Researcher: The target is a bacterial PaaI family thioesterase: MSARVPVEFRGQPEPFFALLGFDIDEVQPDFCRMRLPFRPALRTGGEMVHGGAIASLIDSAGVVAVWSNVPPEITRGATASMTVHYLAAAEGVDLVAEARIVRRGRSVVFVDVTVSSPDGEPVAKGTLVYKLSGGSSRQG

The starting design is an 84-residue minibinder: HLTPEEKEERKKRLAKQFTAFLPFFFSFMADPDAQSEEQREILRELARDLGVSDEEVEEALKSPAGMNRHFQELVRRFSEEMRQ

Co-folded model of the target and the binder:
């Protein structure tokens, strides 16, 4: 298995992120724009980009947006839930996700993500509920 | 001092460097003790490329809170640079 891993994946602490090949276009407090460049490995059984790759793009863009503006004492986080709505087929195209914070509570963050093709057509949308913890010795 | 073309090239370089840094940040936050010496060295190199001093990097590596503190500053700086 490891002998077949491309050189750019060796030493990677999160090989899945590297495998999908996300690129950050922009990060601002409470915002992330992330691209998923198309590759044939991202296809499902036809010409369509795999729904799992789209879901992964939504999750990753959302996580970056969450962590773009947290208090420094926060040390842990995880996606508690994610809903994805697939709006249109994406056949052999790059995808752009834009993640925006809807509400940032003390320990729970709500994120909206839109995914579009390069011509602006909607492909998917998602929401994340992201849980934060750490930074105090007592849990509430 | 920089031309518009030089500013755009710097933005592209910063975006690539920031993208490369992210998996190391999230992996460190998930389990700082699971990182290999090789991964820590790569993280140090990526941080230096992003303009983080050696002193700041070593402080960030001591704890998740320290690492997150420096990450928040990196995000702010990246955000300001992309608006130039």
């Amino acid at each position: 298995m490891s002998a077949r891993v491309p050189v750019e994946f060796r030493g990677q602490p999160e090989p899945f992120f590297a495998l999908l090949g996300f690129d950050i276009d922009e990060v601002q407090p409470d915002f992330c724009r992330m691209r998923l460049p198309f590759r044939p490995a991202l296809r499902t059984g036809g010409e369509m980009v795999h729904g799992g790759a789209i879901a992964s793009l939504i999750d990753s863009a959302g996580v970056v947006a969450v962590w773009s503006n947290v208090p420094p004492e926060i040390t842990r986080g995880a996606t508690a839930s994610m809903t994805v709505h697939y709006l249109a087929a994406a056949e052999g195209v790059d995808l752009v996700a834009e993640a925006r914070i809807v509400r940032r509570g003390r320990s729970v963050v709500f994120v909206d993500v839109t995914v579009s093709s390069p011509d602006g057509e909607p492909v998917a949308k998602g929401t994340l509920v992201y849980k934060l913890s750490g930074g105090s010795s007592r849990q509430g | 001092h920089l031309t518009p073309e030089e500013k755009e090239e710097r933005k592209k370089r910063l975006a690539k460097q920031f993208t490369a840094f992210l998996p190391f940040f999230f992996s460190f936050m998930a389990d700082p003790d699971a990182q290999s010496e090789e991964q820590r060295e790569i993280l140090r190199e990526l941080a230096r490329d992003l303009g983080v001093s050696d002193e700041e990097v070593e402080e960030a590596l001591k704890s998740p809170a320290g690492m997150n503190r420096h990450f928040q500053e990196l995000v702010r700086r990246f955000s300001e640079e992309m608006r130039q």

Where does it sit?

Modeller: Its first and fourth helices cover a site that includes the target's strand from D23 to Q28, the helix bearing V63 and W67, and the loops around P13 and P72. No binder here has been made or assayed, so structures and binding effects alike are predictions.

Researcher: Compare each step with the best design so far. What do the binder substitutions T19->I and F24->R do?

Modeller: The predicted effect is strongly negative. In the first helix, isoleucine still touches the target's I24 but lacks the hydroxyl with which T19 can hydrogen-bond to its backbone. Arginine gives up F24's contact with target P13 and only grazes nearby residues. Either loss could matter.

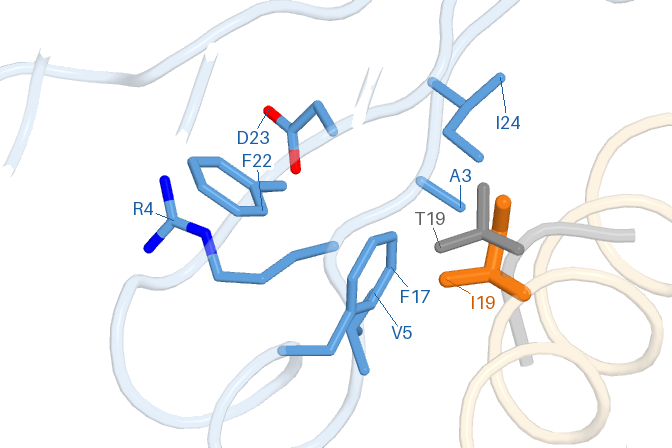
T19->I near target F17, F22 and I24, with the old side chain gray, the new one orange and target residues blue. The close-ups each come from a single predicted structure, whose polar contacts are dashed; the text counts only contacts that most of the models share.

Researcher: And F25->Q with Q72->N?

Modeller: They are predicted to impair binding severely. F25 lies against the target's W67, while Q72, in the fourth helix, hydrogen-bonds to the backbone of target W67 and V70. The variant cannot be placed reliably, so I can only infer that the ring is missed or that asparagine is too short.

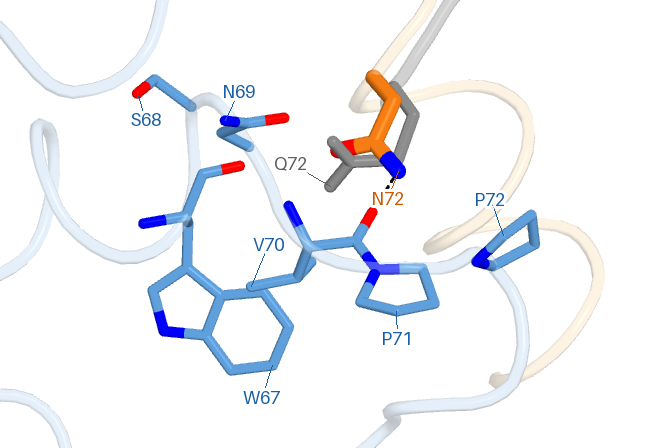
Q72->N beside the target's W67 to P72 stretch.

Researcher: What about F25->L and Q39->L?

Modeller: Here the predicted effect is large and negative. L25 fails to keep the contact with target W67, and L39, in the second helix, cannot make glutamine's hydrogen bond to the target's G11 backbone. New contacts with target Q12 and P15 apparently do not compensate.

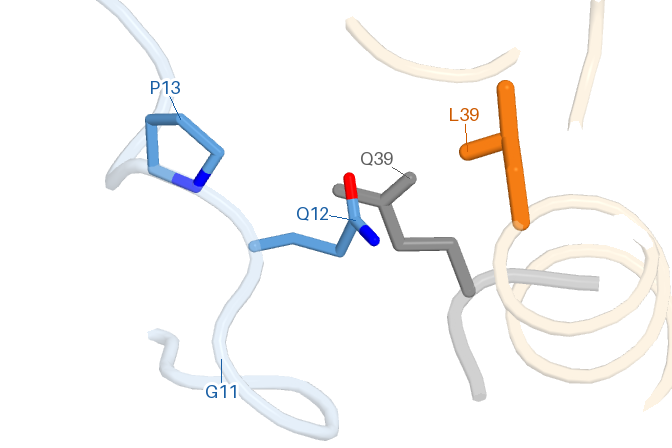
Q39->L with target G11, Q12 and P13.

Researcher: How do A15->R and L46->F fare?

Modeller: This pair is predicted to improve binding, and both are carried forward. A15 only brushes the target's I24, whereas arginine reaches target D25, lying against it and hydrogen-bonding to its backbone. A positive side chain suits that acidic neighbour. Binder F24 loses its contact with target P13. Position 46 makes no lasting target contact either way, so R15 is the likelier cause, though it isn't isolated.

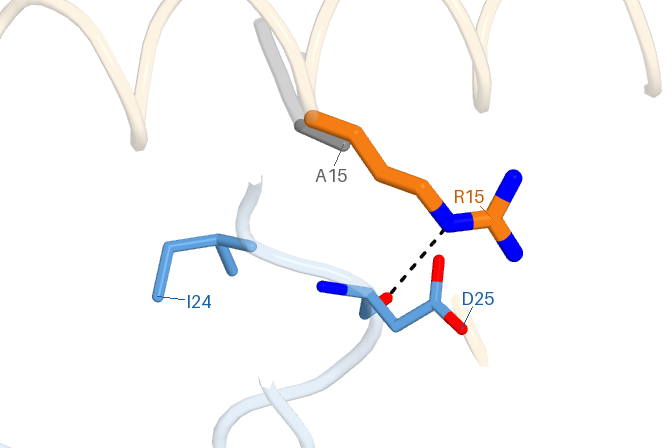
A15->R with target I24 and D25.

Researcher: What happens with R15->S and Q39->M?

Modeller: The predicted effect is negative. Serine hydrogen-bonds to the target's I24 backbone but no longer reaches D25. Q39, which rests against target P13 in the best design so far, becomes a methionine with no regular partner.

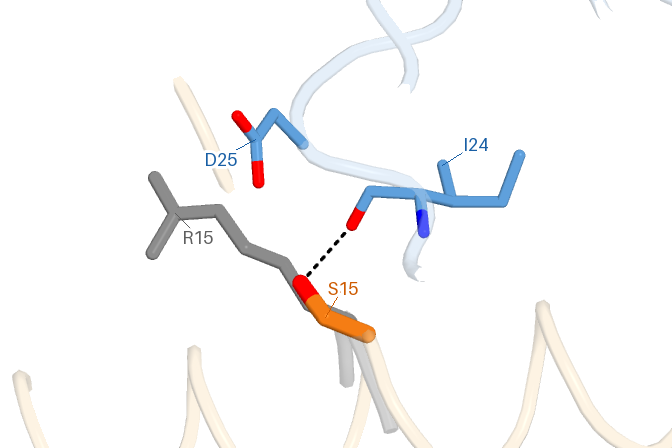
R15->S with target I24 and D25.

Researcher: And F26->L with A34->D?

Modeller: Together they are predicted to impair binding greatly. In the first helix, leucine keeps F26's contacts with target V63 and W67 but loses E14. In the binder's loop, aspartate loses alanine's contact with target G11. Poorer filling by leucine or the new charge could be responsible.

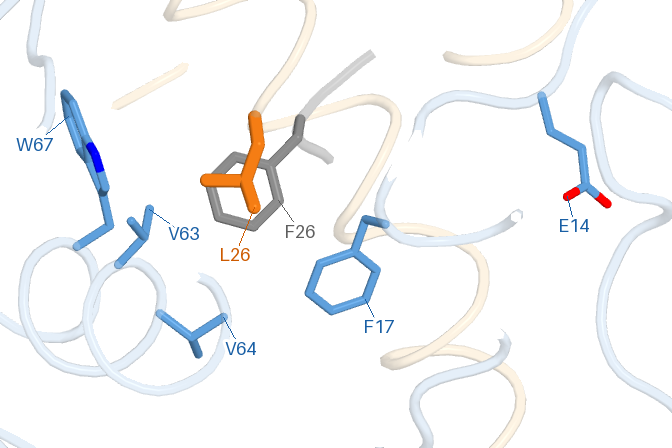
F26->L among target E14, F17, V63, V64 and W67.

Researcher: What of A30->D and R69->Y?

Modeller: They are predicted to impair binding. Neither residue at position 30 holds a target contact, and tyrosine touches target P72 as arginine does. Next door, binder N68 no longer rests against P72, which may contribute, as may the binder's more negative charge.

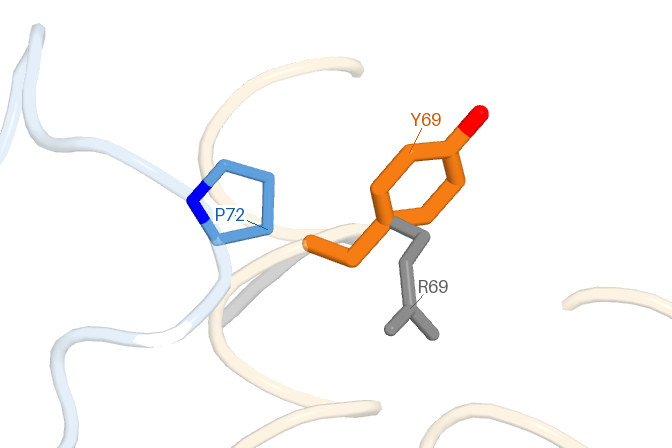
R69->Y beside target P72.

Researcher: Suppose the step is Q39->I and F78->Y.

Modeller: Its predicted effect is negative. I39 leaves target P13 and just skims F9. In the fourth helix, tyrosine keeps target E26 and V27 but loses I24, perhaps because a hydroxyl suits that nonpolar spot poorly. The binder also shifts, gaining some contacts and losing others, which blurs the cause.

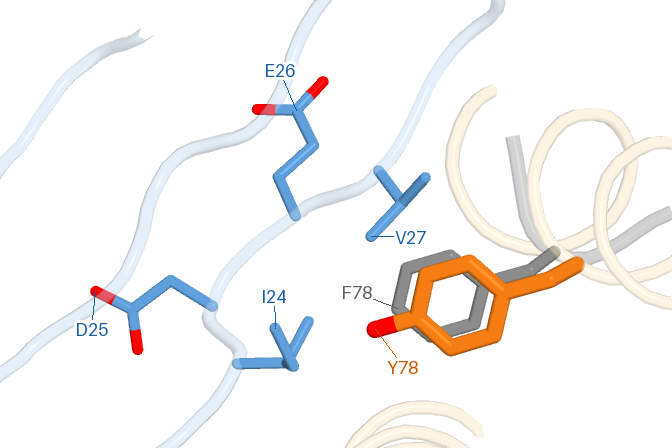
F78->Y along the target strand from I24 to V27.

Researcher: How about R15->H and M29->L?

Modeller: A strongly negative effect is predicted. Histidine keeps arginine's contacts with target D25, and leucine keeps methionine's with target W67 and T75, so the contacts don't explain it. Histidine is mostly uncharged and leucine is less flexible, but those are only possible reasons.

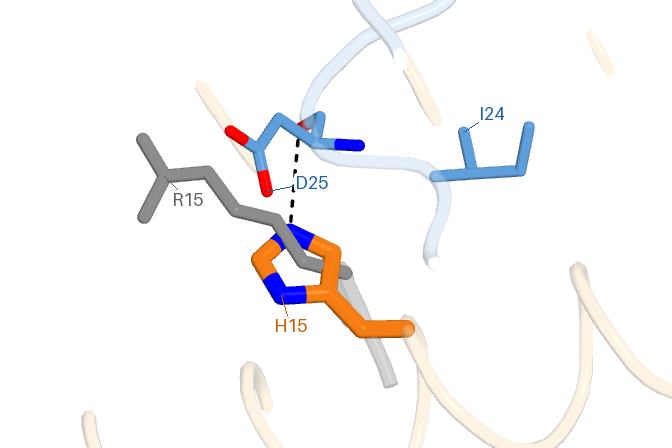
R15->H with target I24 and D25.

Researcher: What do L22->V and N68->F give?

Modeller: They are predicted to impair binding sharply. L22 nestles among the target's nonpolar F17, I24 and V64. N68 lies against target W67 and P72 and hydrogen-bonds to the backbone of P71, P72 and I74. The variant's position is uncertain, but valine has less reach and a phenyl ring cannot supply those bonds.

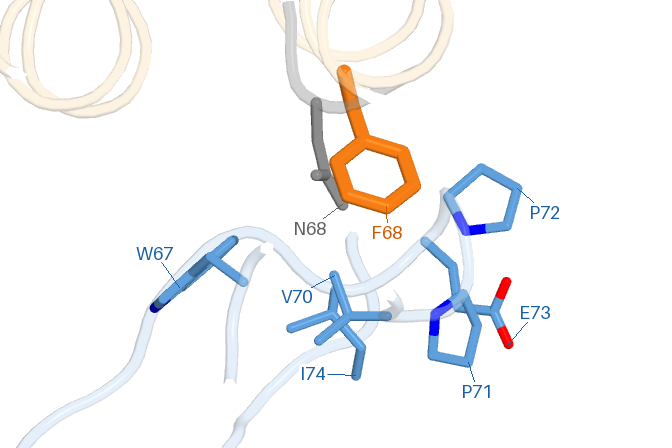
N68->F with target W67 and the loop from V70 to I74.

Researcher: And F18->Y with R69->L?

Modeller: The predicted effect is negative, and large. Y18, in the first helix, still meets target I24 and V27, and L69 still meets target P72. Binder S79 even gains a hydrogen bond to the target's V27 backbone. The contacts leave this unexplained, although a hydroxyl among nonpolar residues or the lost charge could be costly.

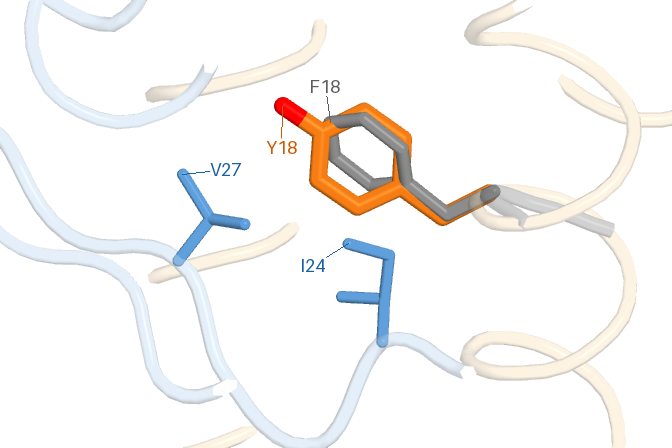
F18->Y with target I24 and V27.

Researcher: What follows from R15->E and F25->V?

Modeller: This step is predicted to impair binding heavily. No dependable arrangement emerges for the complex. Glutamate would plausibly repel the target's D25, which arginine contacts, and valine offers far less surface to target W67 than phenylalanine.

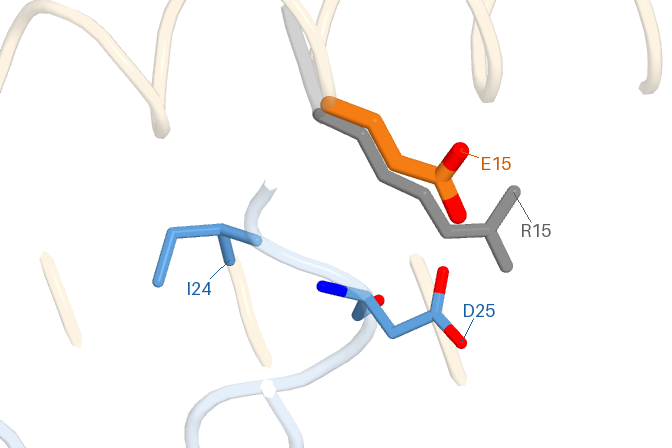
R15->E near target I24 and D25, with the variant laid onto the earlier design's pose.

Researcher: What about Q35->K and N68->D?

Modeller: Their predicted effect is strongly negative. Q35, in the binder's loop, has no regular target partner, whereas N68 bonds to the backbone of the target's P71 to I74 loop. The variant has no trustworthy placement. Aspartate matches asparagine's size but cannot donate hydrogen bonds, which makes it my main suspect.

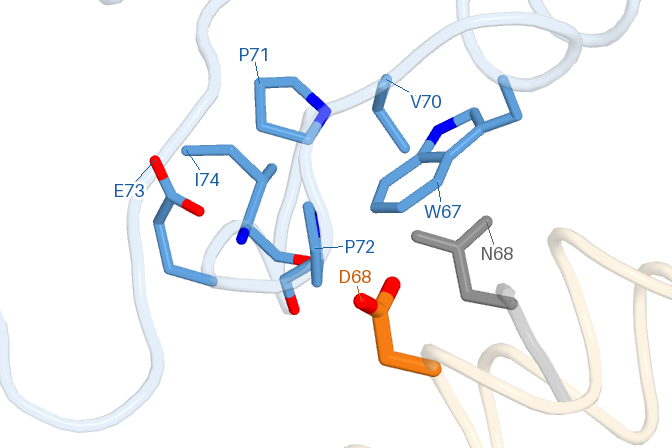
N68->D with target W67, P71, P72 and I74.

Researcher: And T19->I paired with Q35->W?

Modeller: They are predicted to impair binding by a wide margin. Isoleucine touches target F17, F22 and I24, but again forfeits the backbone hydrogen bond, and binder L22 loses its contact with I24. W35 finds no lasting partner. Both steps with I19 suggest that extra nonpolar surface doesn't replace the hydroxyl, though neither isolates it.

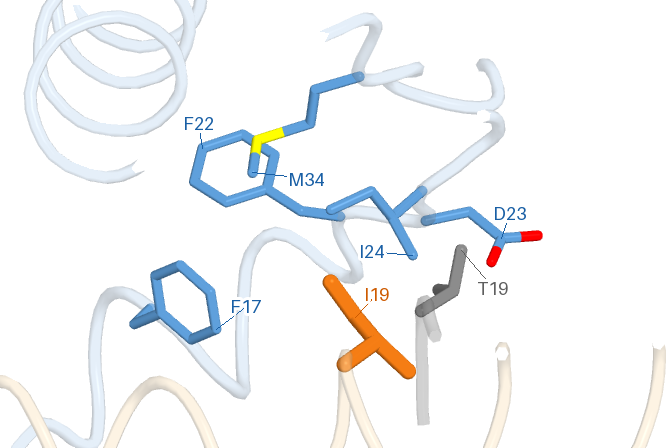
T19->I with target F17, F22, D23, I24 and M34.

Researcher: How does F18->Y do alongside A34->V?

Modeller: The predicted effect is negative. Y18 keeps target I24 and V27, while V34 loses alanine's contact with target G11. Binder S79 gains hydrogen bonds, but binder V75 loses target V27 and Q28, and binder F78 loses target I24. Looser contact along that strand may be the cost.

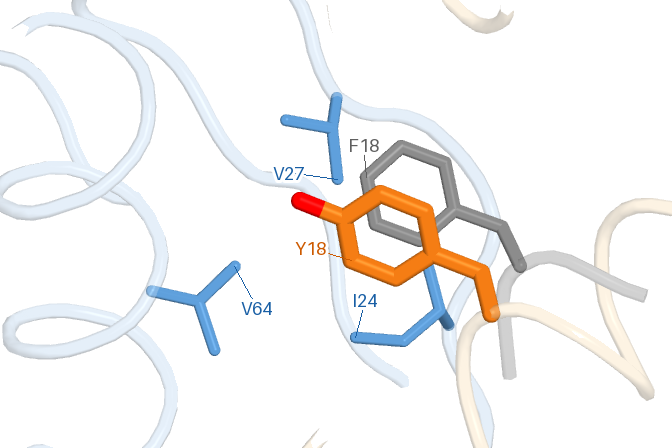
F18->Y with target I24, V27 and V64.

Researcher: What do K7->R and Q35->H do?

Modeller: Their predicted effect is positive, and both are kept. Position 7, in the first helix, stays positively charged and without a regular target contact. H35 lightly brushes target G11, and binder P23 gains a contact with target E14. These small changes don't clearly explain the gain or single out either substitution.

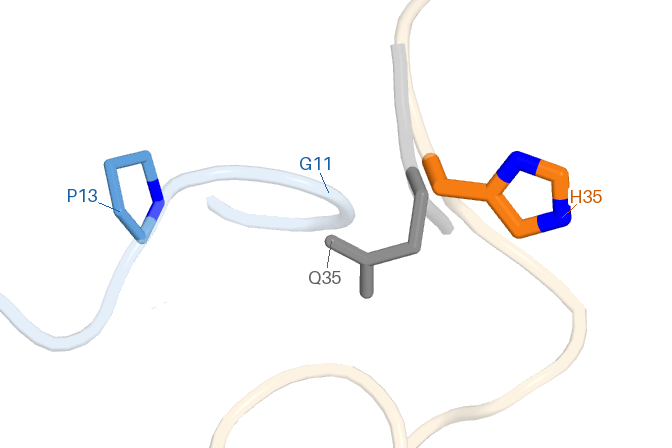
Q35->H near target G11 and P13.

Researcher: Which design is best overall?

Modeller: The one carrying K7->R, A15->R, Q35->H and L46->F: HLTPEEREERKKRLRKQFTAFLPFFFSFMADPDAHSEEQREILREFARDLGVSDEEVEEALKSPAGMNRHFQELVRRFSEEMRQ

It is predicted to improve binding greatly over the start, and its modelled interface is confident. It includes salt bridges from binder R15 to target D25 and from binder D31 to target R10.

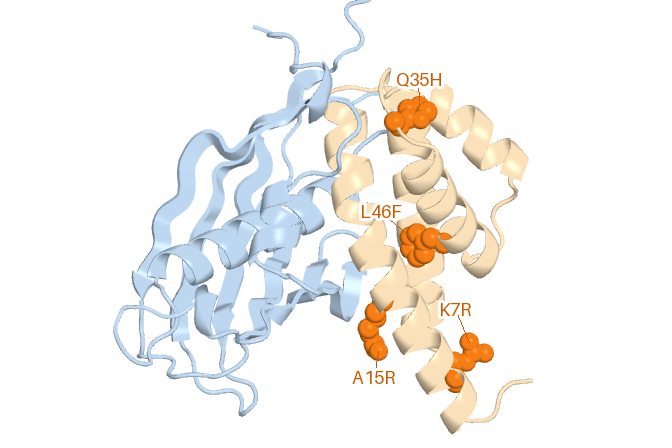
The whole final complex, with the target pale blue, the binder pale orange and side chains that differ from the start as orange spheres.

Researcher: So what does this target want from a binder?

Modeller: Every step pairs substitutions, so preferences at single positions are inferences. The predictions favor a nonpolar core: binder F25, F26, M29 and F71 around the target's W67, and binder F18, L22 and F78 around its I24. Around that core, they favor polar side chains that bond to the target's backbone: T19 to I24, Q39 to G11, N68 to the P71 to I74 loop, and Q72 to W67 and V70. They also favor a long, positive side chain at binder position 15, facing target D25.

The predictions argue against shrinking L22, F25 or F26, adding a hydroxyl to F18 or F78, or replacing T19, Q39 or N68 with nonpolar residues. They likewise disfavor acidic residues at binder positions 15 and 68, enlarging A34 and giving up R69.